The binder covers a surface of a Bacteroidota lipoprotein made of several strands and a neighbouring loop, where acidic, basic and hydrophobic side chains lie close together. It is an 84-residue helical minibinder that meets the target mainly with its first helix.

Target sequence: MNNINKTIMFFLSFVLFSCNENLSLNEKDVIKYDYLKPFLISNKTDFEGKHNIDTEDFEFSYEVVNTKRVLNEIDEKAKRESWHKRNLNTNTISYSKEIEIFKSELSLVVVNIKILENDNRIYFEIK

Starting binder: SSAEEIADGKYAILEEIHLFRKALRRRKRRARRRGDSEREEIITRIMEALDDFADRFRERWESADREERERIFEETERIIEQLQ

All structures and binding effects here are predicted by computation, and none is an experimental finding. Each candidate mutates the best binder so far, the incumbent, and is compared with it.

Problem. Which direction does predicted affinity move with K22L, in the first helix?

Solution. Sharply downward. K22 lies against the target's E56 and forms a salt bridge with its D57; with leucine, the binder has no reliable placement. An uncharged side chain probably suits this acidic spot poorly.

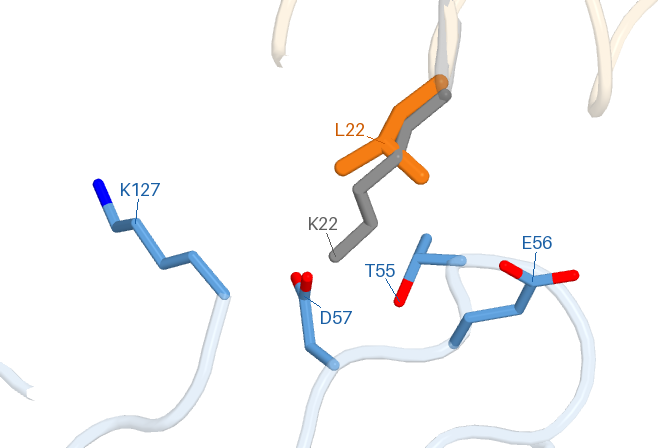
K22L overlaid on the incumbent's pose, with the old side chain gray, the new one orange and target residues T55, E56, D57 and K127 blue. The close-ups each come from a single predicted structure, whose polar contacts are dashed; the discussion ignores those that don't recur across predictions.

Problem. Can you tell me if K22R compromises modelled binding?

Solution. Yes, it does. Arginine keeps the bridge to target D57 and hydrogen-bonds to the T55 backbone, but binder R26 and R30 lose their bridges to target D54. Charge alone seems insufficient: the bulkier group may unsettle its neighbours.

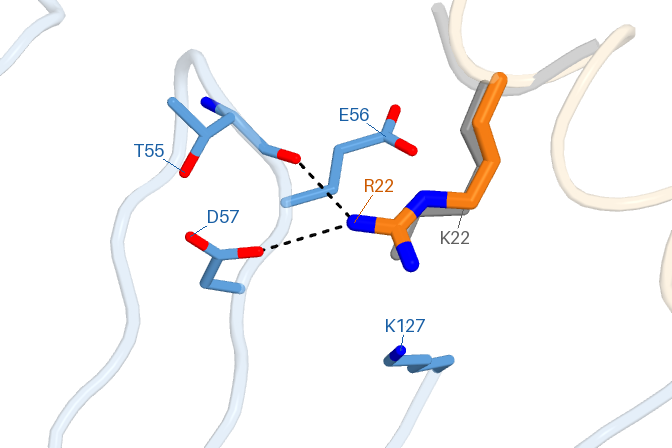
K22R beside target T55, E56, D57 and K127.

Problem. Does R29P, further along that helix, favour binding or disfavour it?

Solution. The prediction disfavours it. R29 hydrogen-bonds to the target's D54 backbone and pairs with E56, while proline makes no lasting contact. Binder L19 also leaves target K127, and binder R26 and R30 lose their D54 bridges, perhaps because proline distorts the helix.

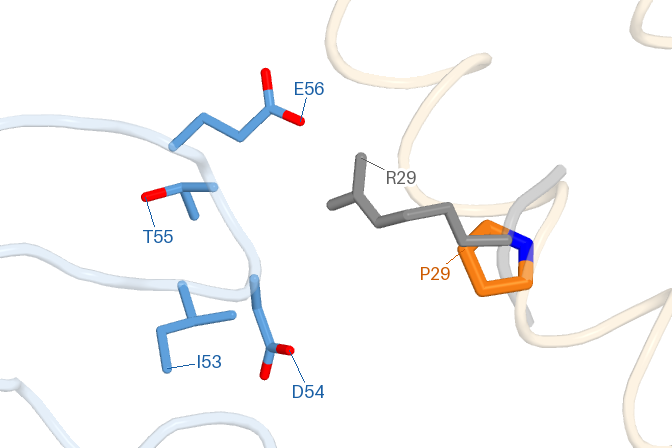
R29P with target I53, D54, T55 and E56.

Problem. Do R25H and R26A together reduce predicted affinity?

Solution. Yes, they reduce it. Histidine turns R25's salt bridge with target E56 into a hydrogen bond. R26 rests on target D54 and T55 and bridges to D54, which alanine only grazes. Binder R29 gains a hydrogen bond to the target's I53 backbone, but binder R30 loses its D54 bridge. Weaker charge pairing is a plausible cause, though neither mutation is isolated.

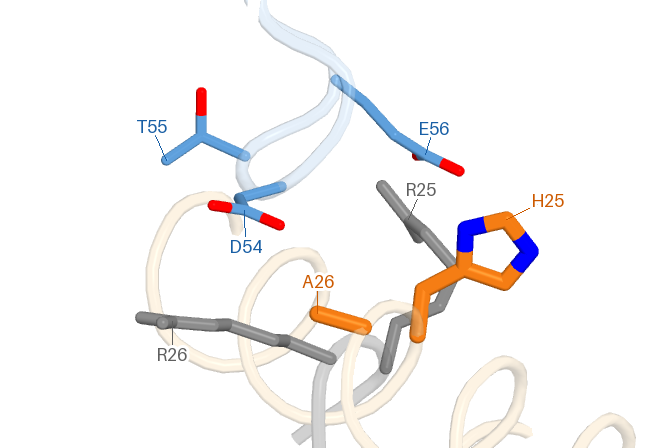
R25H and R26A near target D54, T55 and E56.

Problem. Which way does computed affinity go with D8E and Y11G, early in the first helix?

Solution. Steeply down. D8 hydrogen-bonds to target H84 and touches R86, while Y11 lies across target H84, S96 and L108. The candidate has no dependable binding arrangement. Glycine removes a broad ring and glutamate lengthens a polar contact; either could matter.

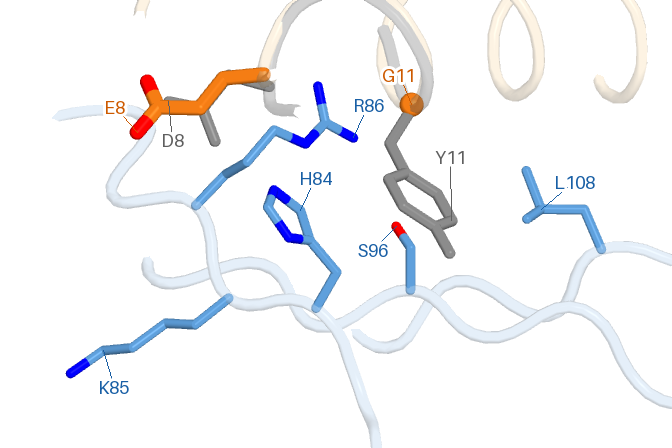
D8E and Y11G on the incumbent's pose, with target H84, K85, R86, S96 and L108.

Problem. Does H18F, midway along the helix, compromise modelled binding?

Solution. Yes, severely. H18 nestles against target L108 and K127 and hydrogen-bonds to the K127 backbone. With phenylalanine the pose becomes uncertain, suggesting that this ring needs its polar nitrogens or its smaller size.

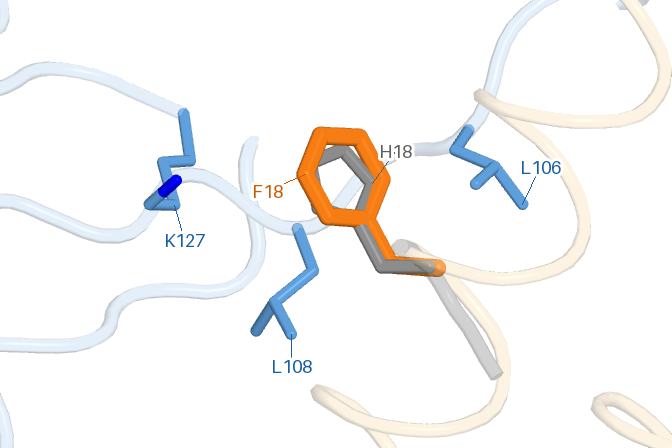
H18F among target L106, L108 and K127.

Problem. Is binding predicted to be favoured or disfavoured by R25E?

Solution. Strongly disfavoured. R25 pairs with target E56, and no convincing complex emerges with glutamate. Attraction presumably becomes repulsion between two acids.

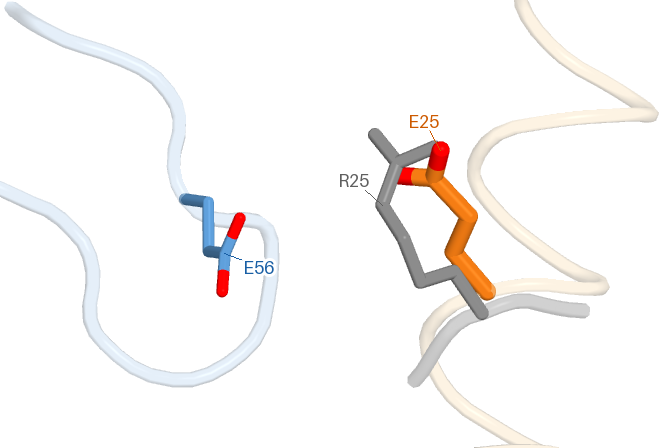
R25E and target E56.

Problem. Does E15R, in the first helix, reduce the expected affinity?

Solution. Yes, greatly. E15 bridges to target R86 and leans on V110; arginine leaves the binder without a trustworthy pose. This part of the target is basic, so a positive charge is probably repelled.

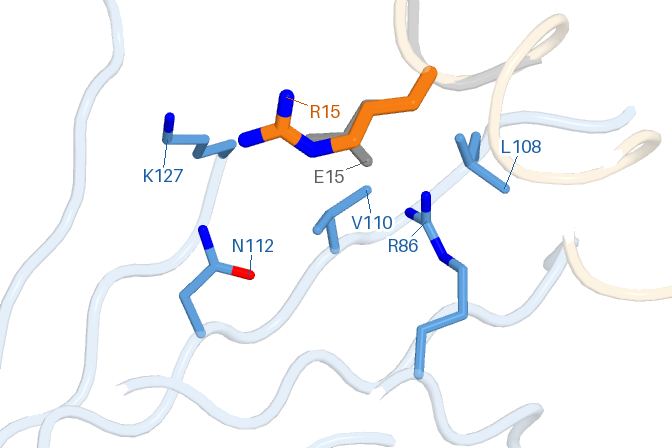
E15R on the incumbent's pose, with target R86, L108, V110, N112 and K127.

Problem. Where does predicted affinity move when R25E is joined by R33M?

Solution. Far downward. R25 bridges to target E56 and R33 touches target F17, but the candidate cannot be placed with confidence. R25E alone already does this, so we learn only that methionine does not rescue it.

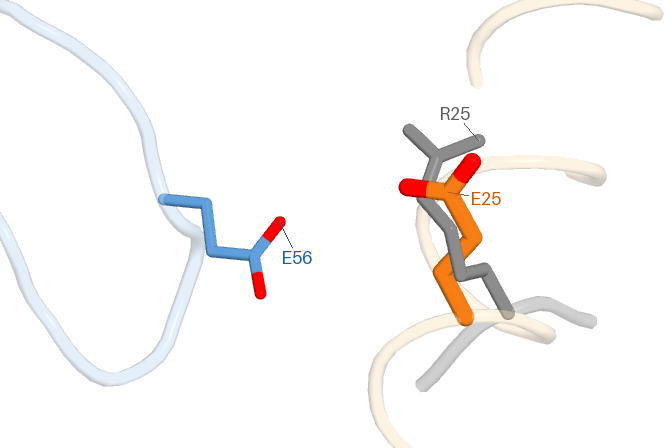
R25E from the double mutant, with target E56.

Problem. Can you tell me whether K10E compromises computed binding?

Solution. It does, heavily. K10, in the first helix, only brushes target E98, yet glutamate yields no reliable complex. Even a marginal position can apparently do harm by bringing like charges together.

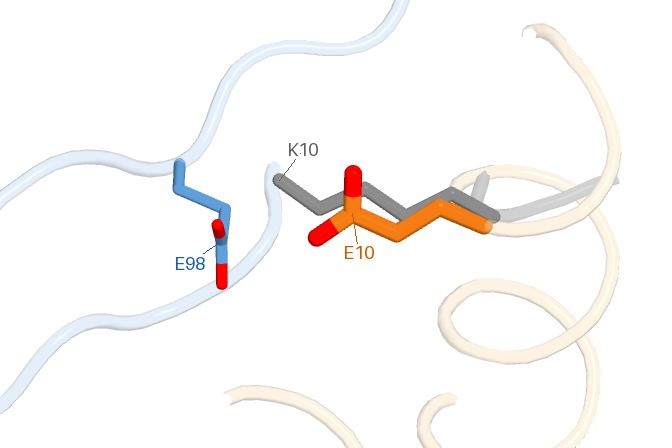
K10E overlaid on the incumbent's pose beside target E98.

Problem. Does K10Y favour binding or disfavour it?

Solution. The prediction favours it. Where lysine hardly reaches target E98, tyrosine both lies against it and hydrogen-bonds to it, and binder L14 gains contact with target L108. A ring bearing a hydroxyl seems to fit better than a flexible charge. This candidate becomes the incumbent.

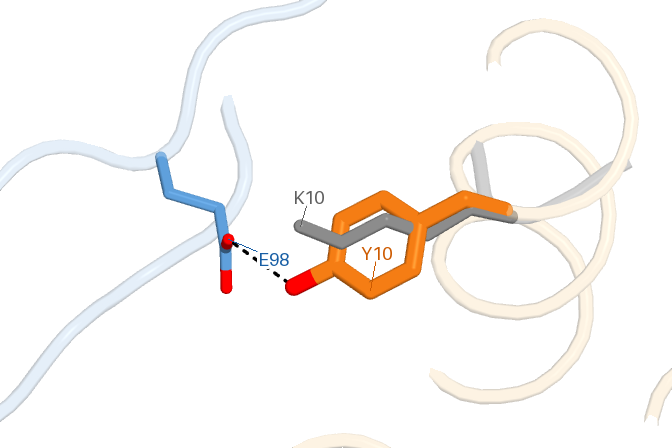
K10Y beside target E98.

Problem. Do A12I, in the first helix, and F73Y, in the third, reduce predicted affinity?

Solution. No, they raise it. Alanine scarcely meets target R86, whereas isoleucine packs against it, plausibly along the arginine's hydrocarbon stem. Neither residue at 73 holds a target contact. The added packing may explain the gain, but the mutations are not separated, and both enter the incumbent.

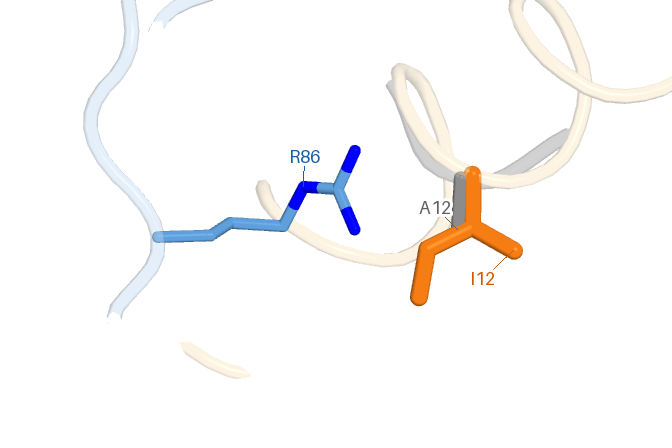
A12I beside target R86.

Problem. Which direction does modelled affinity take with R30H, in the first helix, and D51A, in the second?

Solution. Upward. In this incumbent R30 no longer has a steady hold on the target, while histidine hydrogen-bonds to target D54. Position 51 makes no stable contact before or after. The shorter donor may be better placed, although the credit belongs to the pair, and both are carried forward.

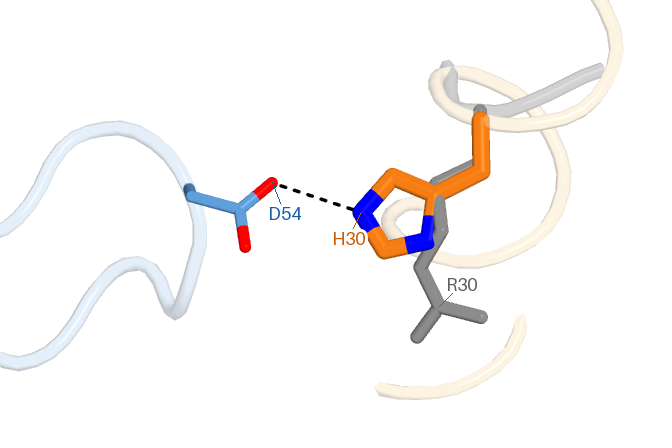
R30H beside target D54.

Problem. Can you tell me if L14I with R33K, both in the first helix, compromises predicted binding?

Solution. Yes, binding suffers. L14 touches target E98 and L108; isoleucine keeps only L108, which binder E15 now also meets. R33, by now bridged to target D54, gives way to a lysine with no persistent contact. The lost bridge or the altered branching could be responsible.

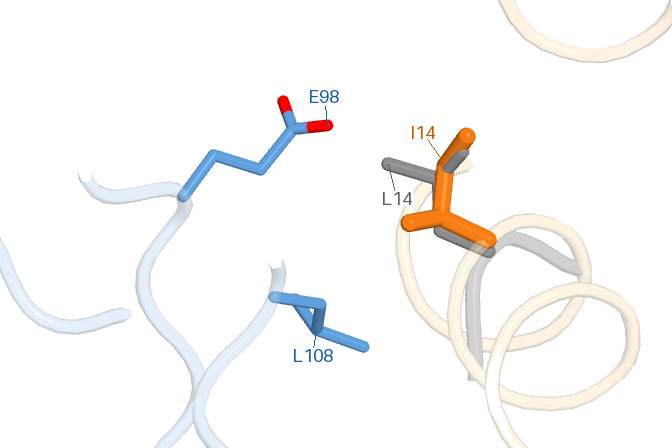
L14I with target E98 and L108.

Problem. Does K28L, in the first helix, favour or disfavour computed binding?

Solution. Neither, it seems. Lysine and leucine alike stay clear of steady target contact, which probably explains the indifference. The incumbent stands.

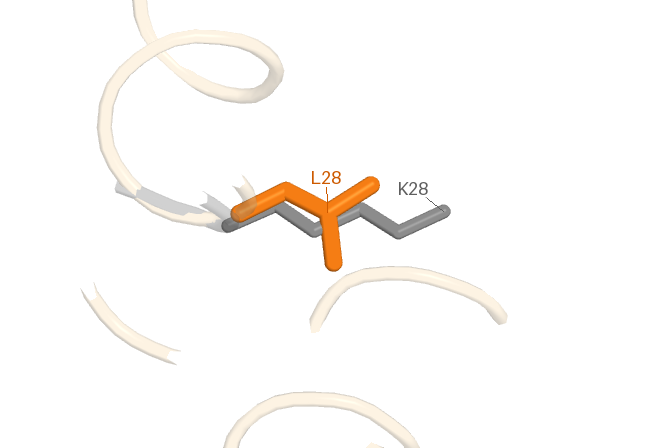
K28L with the old binder laid onto the new pose and no target residue near enough to draw.

Problem. Do Y10R and Y11F reduce the expected affinity?

Solution. Yes, they reduce it. Arginine exchanges Y10's hydrogen bond and packing on target E98 for a salt bridge. Phenylalanine keeps Y11's contacts with target H84, S96 and L108, and binder K22 gains contact with target K127. The lost packing at 10 may outweigh the new bridge, but Y11's missing hydroxyl could also count.

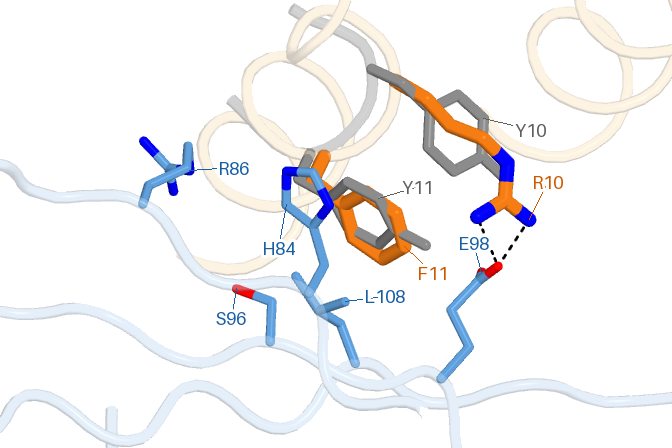
Y10R and Y11F with target H84, R86, S96, E98 and L108.

Problem. Which way does predicted affinity move with E15G and R25Q?

Solution. A long way down. E15 pairs with target R86 and touches V110, and R25 pairs with target E56; the candidate has no credible pose. Removing both charges probably loosens two separate anchors, and glycine may also weaken the helix.

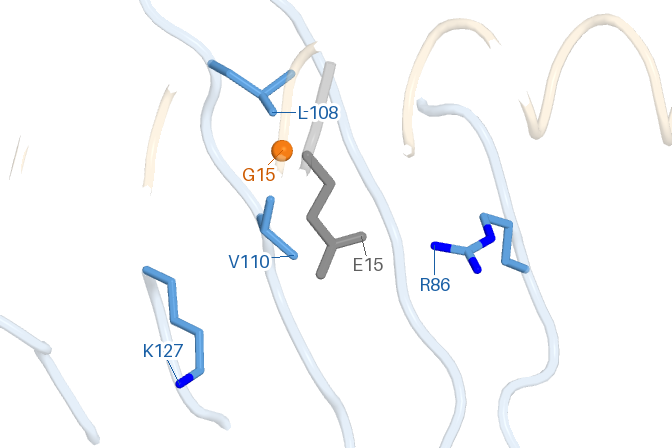
E15G with target R86, L108, V110 and K127.

Problem. Is modelled binding compromised by L14Q with R66E, the latter in the third helix?

Solution. No, it stays about the same. Glutamine only skims target E98 and L108, where leucine packs, and position 66 has no firm contact either way. Close packing at 14 may be dispensable, unless R66E compensates in a way the contacts do not show. The incumbent stays.

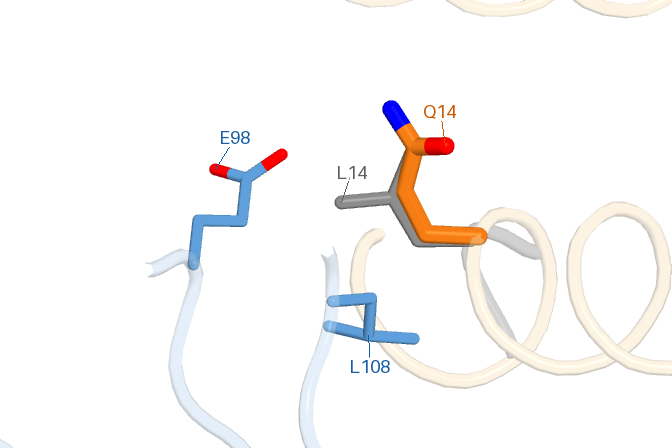
L14Q with target E98 and L108.

The best design carries K10Y, A12I, R30H, D51A and F73Y. It is predicted to bind far better than the starting binder, with a confidently modelled interface.

Final binder: SSAEEIADGYYIILEEIHLFRKALRRRKRHARRRGDSEREEIITRIMEALADFADRFRERWESADREERERIYEETERIIEQLQ

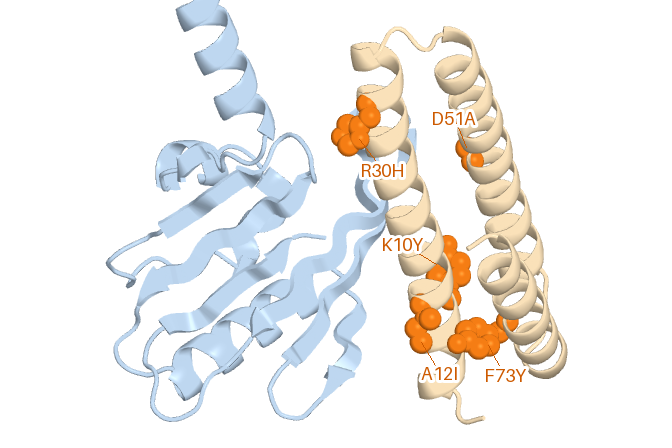
The final complex, with the target pale blue, the binder pale orange and side chains changed from the start as orange spheres.

What does this target want? Along its acidic stretch of D54, E56 and D57, the predictions favour positive and hydrogen-bonding binder side chains: lysine specifically at 22, arginine at 25, 26, 29 and 33, and histidine at 30. The evidence for 26, 30 and 33 comes only from paired mutations.

On the strands, they favour glutamate at binder position 15 facing target R86, histidine at 18 reaching the target's K127 backbone, and tyrosine at 10 against target E98. The best design also keeps D8 and Y11 by target H84, and places I12 on target R86. Its L19 on target K127 and R58 bridge to target E98 go untested, while positions 14, 28 and 66 appear to allow some change.

The predictions disfavour like charges facing each other at binder positions 10, 15 and 25, hydrophobic replacements for H18 or K22, and proline at 29. Both candidates that put glycine in the first helix also fare far worse, though each carries a second mutation.